How do you grip a protein surface that mixes acidic side chains with exposed aromatic rings? The acids need water or polar partners, while the rings are best covered by something nonpolar, and a binder has to accommodate both within a small patch. That is the problem posed by this site on a bacterial SMI1/KNR4 family protein.

The target sequence is MALIPEYWKAFIIKNELVGKYCEIPESADLSELDGGNLKLLDENQILNEANEFYPGIAVKKFGYIPVASCSLGSGDPYFININDGANGKLYRIYHDAEMIDDESYNMDEAVNLVLANYTELLKYLCKNGN

The starting design, a 70-residue minibinder, is SYSLSSELRKLSEKDYEFLKRVLRIRPDREKIIEYIVRFLGYDGGVTDPAEKERIAEEIYRVMAEDVAAE

Backbone model:
């Protein structure tokens, strides 16, 4: 399936971001949580998270695509939304948010806005990455 | 107390209940174990991969028995 937008693939390729780590400081995290520690996923990993793991499975129908994992292992991936288009927002979605039925989250409580523009990730790249 | 009960506390109650919900919807042992391994590194402070796998399999067994008993 052509799940991943071309503009995301272009962003990752141009900037060589596959497998790179970002550390979003608390002061930059719009969700007012603890900031973010994430690892950018390759295309196969994106598809795996979207199709085989929650929350990806449950939120795909709303246009959310998992593009990074929590590098600390919280289970809360980072997402873009296809409805935002290129240079759109970056979100974090709680894997264990309250559910309104067996397969649907309370989206108002599950989804956290982290960055207004995902290209800001370039500012937070970890320098000592492989 | 059992070493298993000590190891079970390496998952938060919220994560354990989340995983039981996932198991009911998608009864896939390997995926549940993969979740547990991820969580043990984060909340449980377990860093050794072999230890993560051993503990995750033990937690899965308890969890599967819990779900089956419902």
């Amino acid at each position: 399936m052509a799940l991943i937008p071309e503009y995301w693939k272009a962003f990752i390729i141009k900037n060589e971001l596959v497998g790179k780590y970002c550390e979003i400081p608390e002061s930059a995290d719009l969700s007012e949580l603890d900031g973010g520690n994430l690892k950018l996923l390759d295309e196969n990993q994106i598809l795996n998270e979207a199709n085989e793991f929650y929350p990806g499975i449950a939120v795909k129908k709303f246009g959310y695509i998992p593009v990074a994992s929590c590098s600390l292992g919280s289970g809360d991936p980072y997402f873009i939304n296809i409805n935002d288009g290129a240079n759109g927002k970056l979100y974090r979605i709680y894997h264990d948010a309250e559910m309104i039925d067996d397969e649907s989250y309370n989206m108002d409580e599950a989804v956290n806005l982290v960055l207004a523009n995902y290209t800001e990730l370039l500012k937070y790249l970890c320098k000592n990455g492989n | 107390s059992y070493s298993l009960s000590s190891e079970l506390r390496k998952l938060s109650e919220k994560d354990y209940e989340f995983l039981k919900r996932v198991l009911r919807i998608r009864p896939d042992r390997e995926k549940i174990i993969e979740y547990i391994v991820r969580f043990l590194g984060y909340d449980g402070g377990v860093t050794d991969p072999a230890e993560k796998e051993r503990i995750a399999e033990e937690i899965y067994r308890v969890m599967a028995e819990d779900v089956a008993a419902e």

Much of the site lies in loops. The target's Phe53, Tyr54 and His95 supply the rings, and its Glu49, Glu52, Asp96 and Asp102 supply negative charge. The binder meets them with its second and third helices and the loop in between. All structures and binding changes described here are computational predictions, not experimental observations. Each mutant is built on the best design so far, the incumbent, and compared with it.

K31V ranks higher than the starting design and becomes the incumbent. In the binder's third helix, Lys31 lies against the target's Glu52 and Phe53, whereas valine touches only the ring. Removing a lysine beside an acid might seem costly, but the binder's Arg26 now forms a salt bridge with Glu52. The shorter side chain may make room for that pairing, which appears to outweigh the binder's Asp28 also coming close to the same acid.

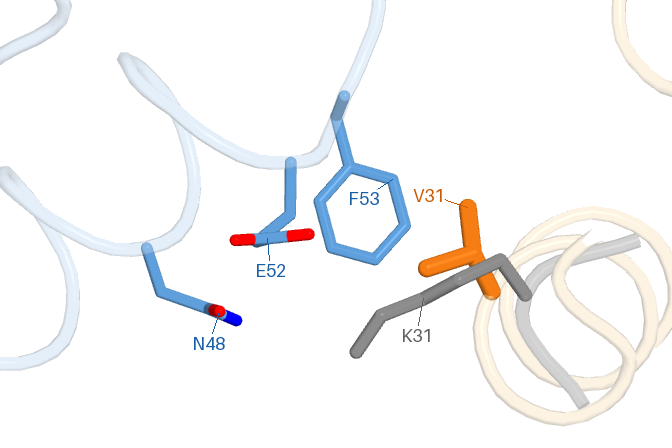
K31V beside target Glu52 and Phe53, with the old side chain in gray, the new one in orange and target residues in blue. In every panel, a dashed line is a polar contact in that particular model; a bond that most other predictions lack is treated as absent in the text.

I25L leaves the ranking about where it is, so isoleucine stays. Both side chains rest against the target's Asp102 from the binder's second helix, and moving the branch point seems to matter little.

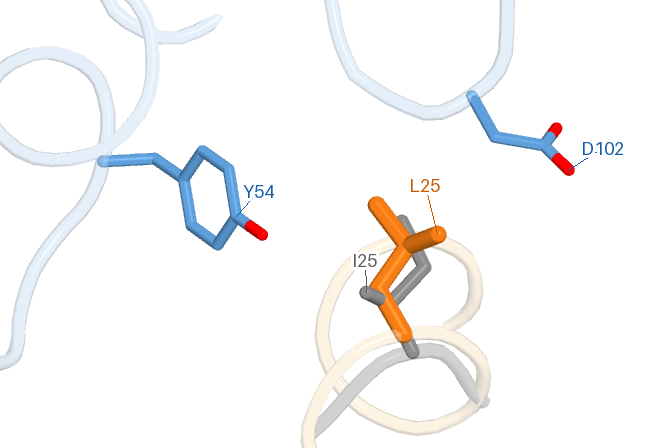
I25L with target Tyr54 and Asp102.

R26H is disfavored by the calculation. From the binder's loop, Arg26 pairs with the target's Glu52, hydrogen bonds to the backbone of Asn51 and lies against Tyr54 and Ile57. Histidine still touches Ile57, but offers Glu52 only a hydrogen bond and gives up the other contacts. The binder's Ile25 now meets Tyr54, which apparently cannot make up for arginine's reach and charge.

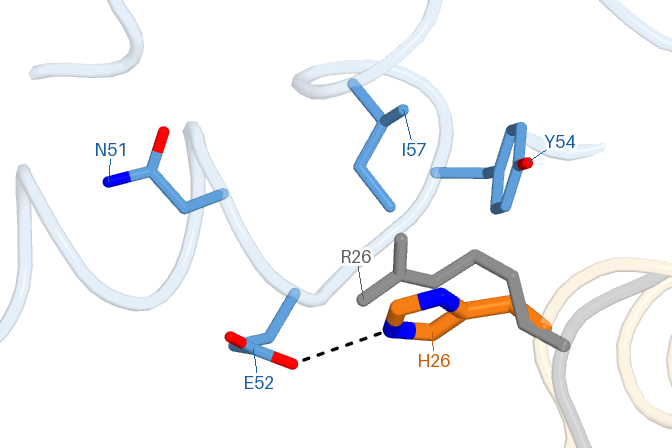
R26H among target Asn51, Glu52, Tyr54 and Ile57.

F18H+R38I comes out far behind in the prediction. In the incumbent, Phe18 of the second helix nestles against the target's Tyr54, His95 and Asp96, while Arg38 of the third pairs with the target's Glu49 and leans on Phe53. The edits make the ring smaller and more polar and remove the arginine's charge. The mutant cannot be placed reliably on the target, and this result alone does not divide the blame.

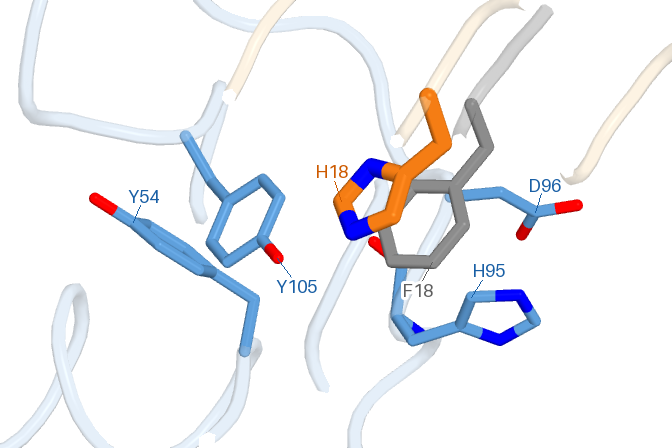
The F18H edit with target Tyr54, His95, Asp96 and Tyr105.

For Y35W+F39W, the predicted effect is strongly negative. Both positions sit in the binder's third helix, where Tyr35 contacts the target's Phe53 and hydrogen bonds to the backbone of Tyr54, and Phe39 covers the target's Ser74 and His95. The model gives no dependable arrangement for the mutant. Tryptophan may be too bulky at either position, and losing the tyrosine hydroxyl could add to the cost.

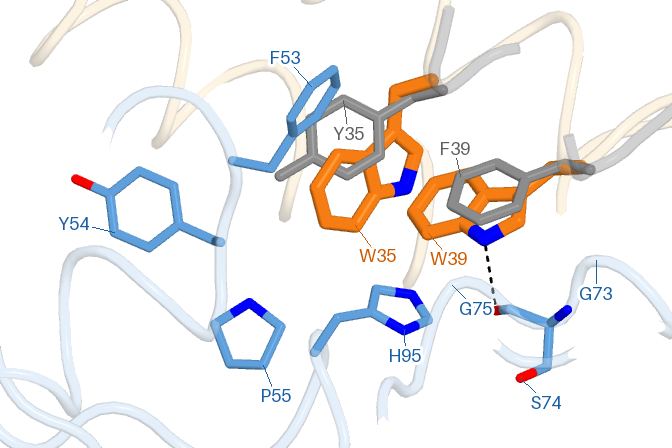
Y35W+F39W with target residues including Phe53, Tyr54, Ser74 and His95.

R21E ranks about level with the incumbent and is not kept. This second-helix position touches the target's Met99 with either side chain, while a few contacts shift elsewhere. Tolerance of a charge reversal suggests that, in this design, the residue contributes mostly through the carbon portion of its side chain.

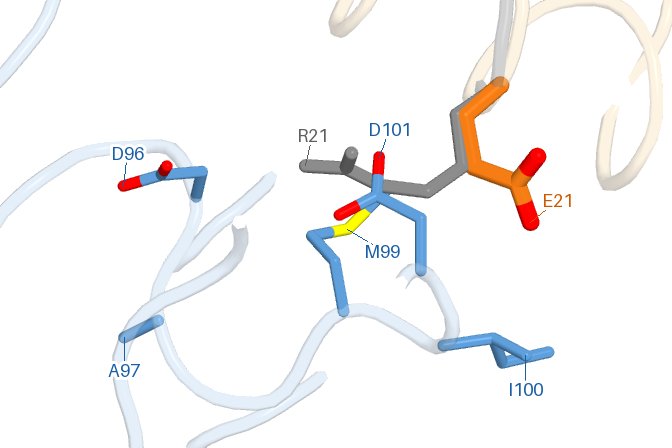
R21E near target Asp96, Ala97, Met99 and Asp101.

D15N is favored by the calculation and joins K31V in the incumbent. Asp15, in the binder's second helix, hydrogen bonds to the target's His95 but puts a negative charge near the target's Asp96. Asparagine has nearly the same shape and preserves the hydrogen bond without the charge. Relief of that repulsion is the likely source of the gain.

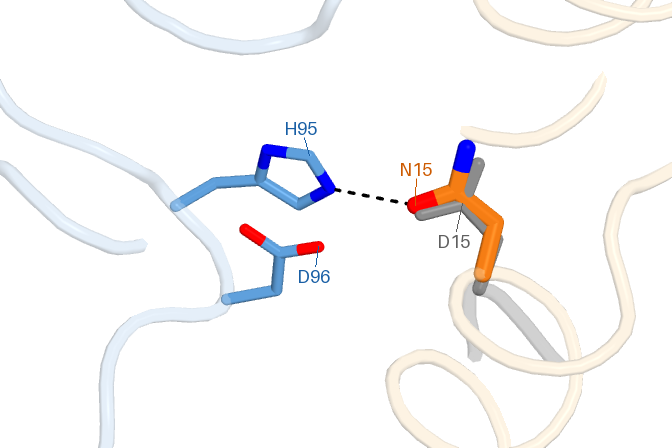
D15N beside target His95 and Asp96.

K10L makes no appreciable difference to the prediction and is set aside. Neither lysine nor leucine keeps a lasting contact with the target from this spot in the binder's first helix.

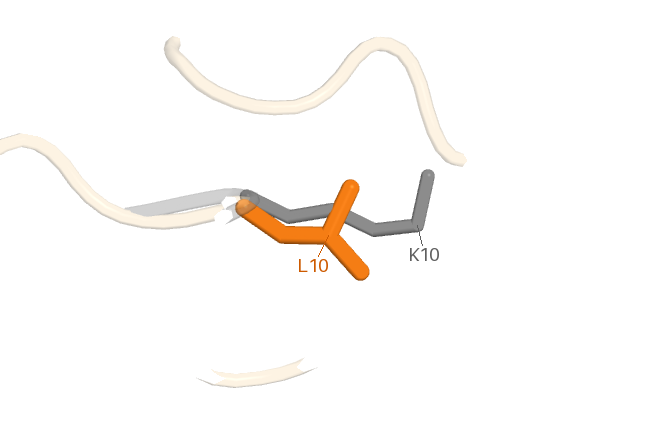
K10L, with no target residue close enough to draw.

F18A ranks far lower. Alanine removes the binder ring that sits against the target's Tyr54, His95 and Asp96, and the model no longer settles on a trustworthy complex. Because this edit stands alone, it points to Phe18 as an anchor. It also makes F18H a plausible contributor to the earlier setback, without clearing R38I.

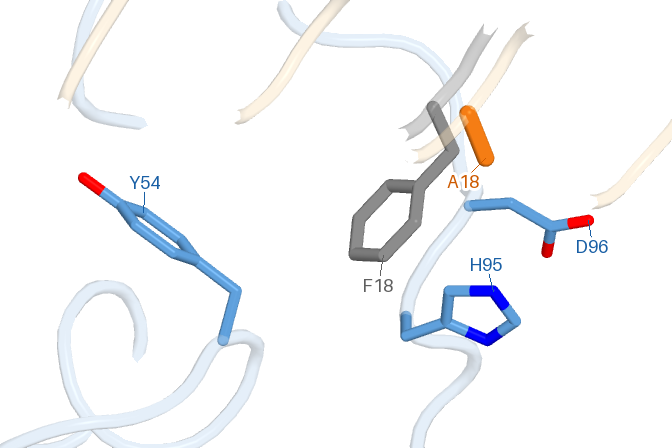
F18A with target Tyr54, His95 and Asp96.

The predicted effect of V22L is negative. Valine and leucine both reach the target's Tyr54 from the second helix, but with leucine the binder's Phe18 loses touch with that ring, and its Ile25 parts from the target's Asp102. The extra carbon may crowd the neighbors, so even an edit that preserves its own contact can be costly.

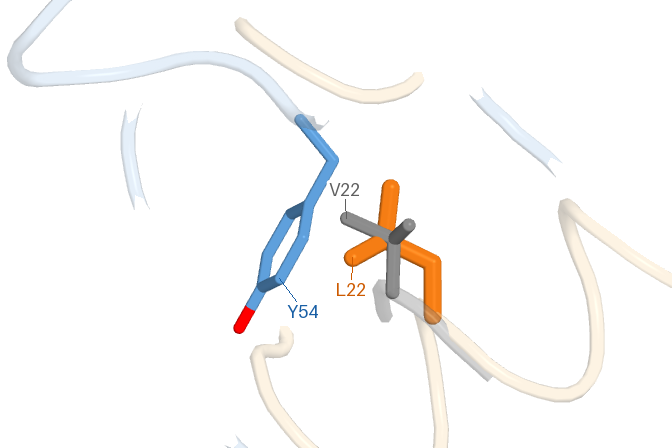
V22L next to target Tyr54.

R21Y comes out roughly even, and the incumbent keeps its arginine. Tyrosine retains the contact with the target's Met99 and trades a hydrogen bond to the backbone of Asp101, which arginine makes in this incumbent, for one to the backbone of Asp102. Nearby, the binder's Ile25 replaces Arg26 against the target's Tyr54. These look like exchanges of similar value.

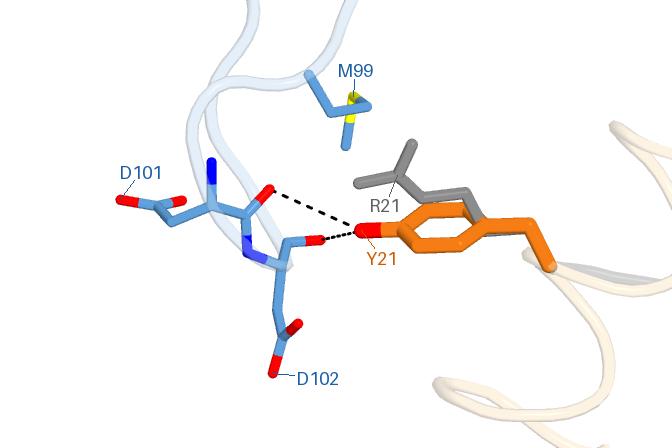
R21Y with target Met99, Asp101 and Asp102.

R26K+F39Q is strongly disfavored by the calculation. Lysine in the binder's loop maintains the salt bridge to the target's Glu52 and the contact with Ile57, but not the one with Tyr54. Glutamine hydrogen bonds to the backbone of the target's Ser74, in place of a ring lying over Ser74 and His95. Lost packing could explain the drop despite these polar contacts, though neither edit is tested alone.

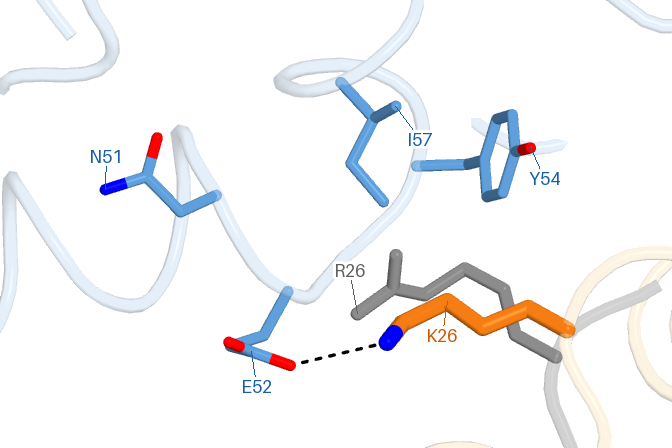
The R26K edit among target Asn51, Glu52, Tyr54 and Ile57.

S6P+L11I comes out ahead in the prediction, and both edits are carried forward. Position 6 is in the binder's first helix and position 11 in the following loop, and neither engages the target consistently before or after. Elsewhere, the binder's Arg21 gains contact with the target's Asp96 and a hydrogen bond to the backbone of Ala97, while the binder's Lys14 stops packing against Asp96. A subtle repositioning of the second helix is possible, but the contacts do not establish the cause or which edit matters.

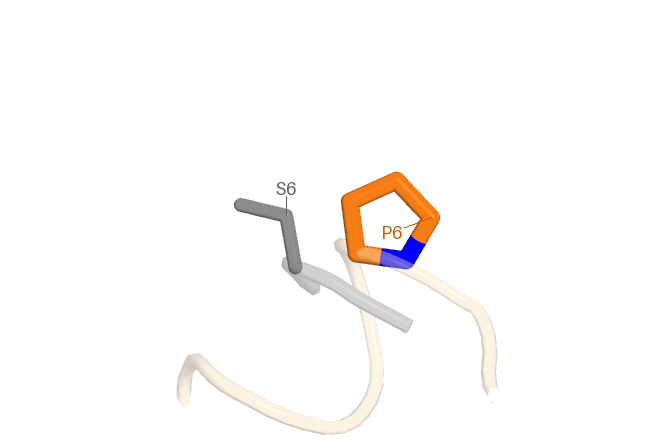
The S6P edit, with no target residue near enough to show.

With I33L the predicted effect is neutral, and the incumbent stands. This third-helix position has no persistent target partner in either form. The binder's Arg26 exchanges its contact with the target's Tyr54 for a hydrogen bond to the backbone of Asn51, at no evident net cost.

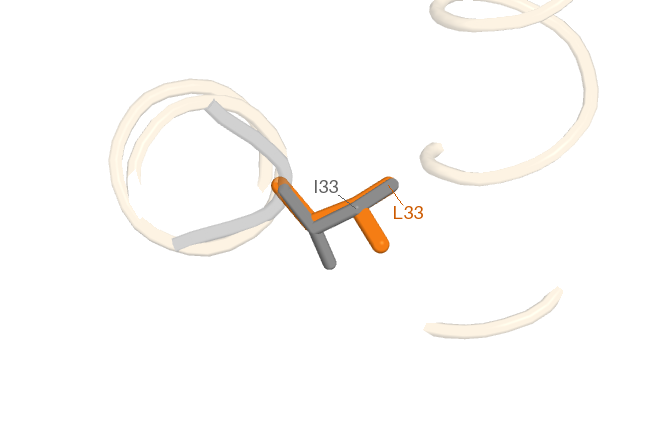
I33L, with no target residue within drawing range.

V31A+R38E ranks much lower. Alanine at binder position 31 still touches the target's Phe53. Glutamate at position 38 keeps only a contact with the target's Gly73, losing both Phe53 and the salt bridge to Glu49. Putting an acid where a positive partner used to be is the more obvious suspect, although the paired edits leave that unproven.

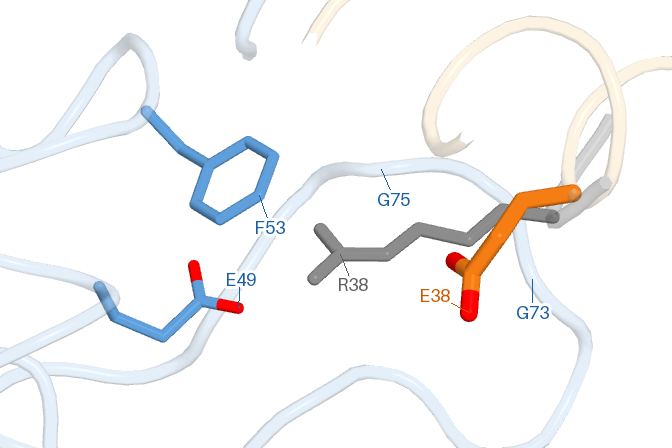
The R38E edit with target Glu49, Phe53, Gly73 and Gly75.

R38T falls far behind in the prediction. Threonine likewise touches the target's Gly73 but neither Glu49 nor Phe53, and the binder's Phe39 slips off the target's Ser74. Replacing Arg38 is therefore enough for a large drop even without adding a negative charge. Arginine probably suits this spot because it can lie along a ring while delivering its charge to an acid.

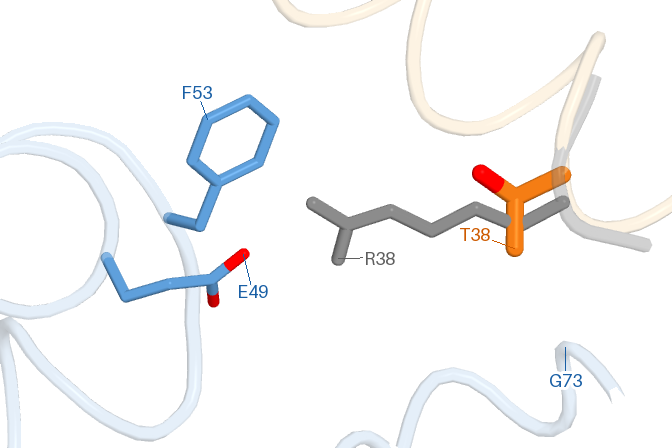
R38T with target Glu49, Phe53 and Gly73.

K14R is neither favored nor disfavored, so lysine remains. In this incumbent, Lys14 of the second helix forms a salt bridge with the target's Asp96, and arginine does the same. Either positive side chain appears to serve.

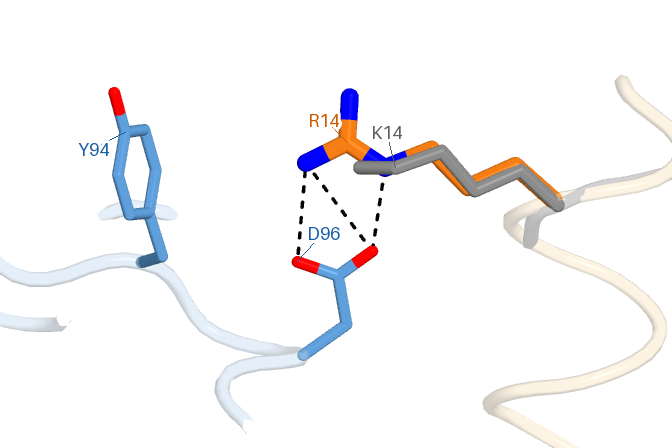
K14R beside target Tyr94 and Asp96.

The best design overall is S6P+L11I+D15N+K31V, which ranks far higher than the start and has a confidently predicted interface.

Its sequence is SYSLSPELRKISEKNYEFLKRVLRIRPDREVIIEYIVRFLGYDGGVTDPAEKERIAEEIYRVMAEDVAAE

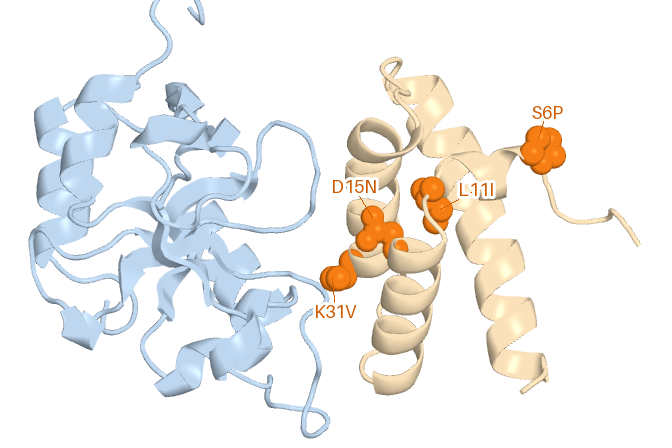
The whole final complex, with the target in pale blue, the binder in pale orange and the side chains that differ from the start as orange spheres.

For this target, the predictions favor a binder that covers the rings and pairs with the acids beside them. The clearest requirements are phenylalanine at binder position 18, against the target's Tyr54, His95 and Asp96, and arginine at 38, spanning the target's Glu49 and Phe53. Arginine is also preferred at binder position 26, where it links the target's Glu52 with Tyr54 and Ile57. The binder's Tyr35 and Phe39 look worth keeping, though the evidence comes only from paired edits.

Around that core, the calculation prefers a compact valine to lysine at binder position 31, and a neutral hydrogen-bonding asparagine to aspartate at 15. The binder's Pro6 and Ile11 help as a pair for reasons that remain unclear, while its positions 10, 14, 21, 25 and 33 tolerate the substitutions tried. The predictions argue against shrinking the binder's Phe18, replacing its Arg26 or Arg38 with shorter side chains, enlarging its Val22, putting tryptophan at both 35 and 39, or leaving an acid at 15 beside the target's Asp96.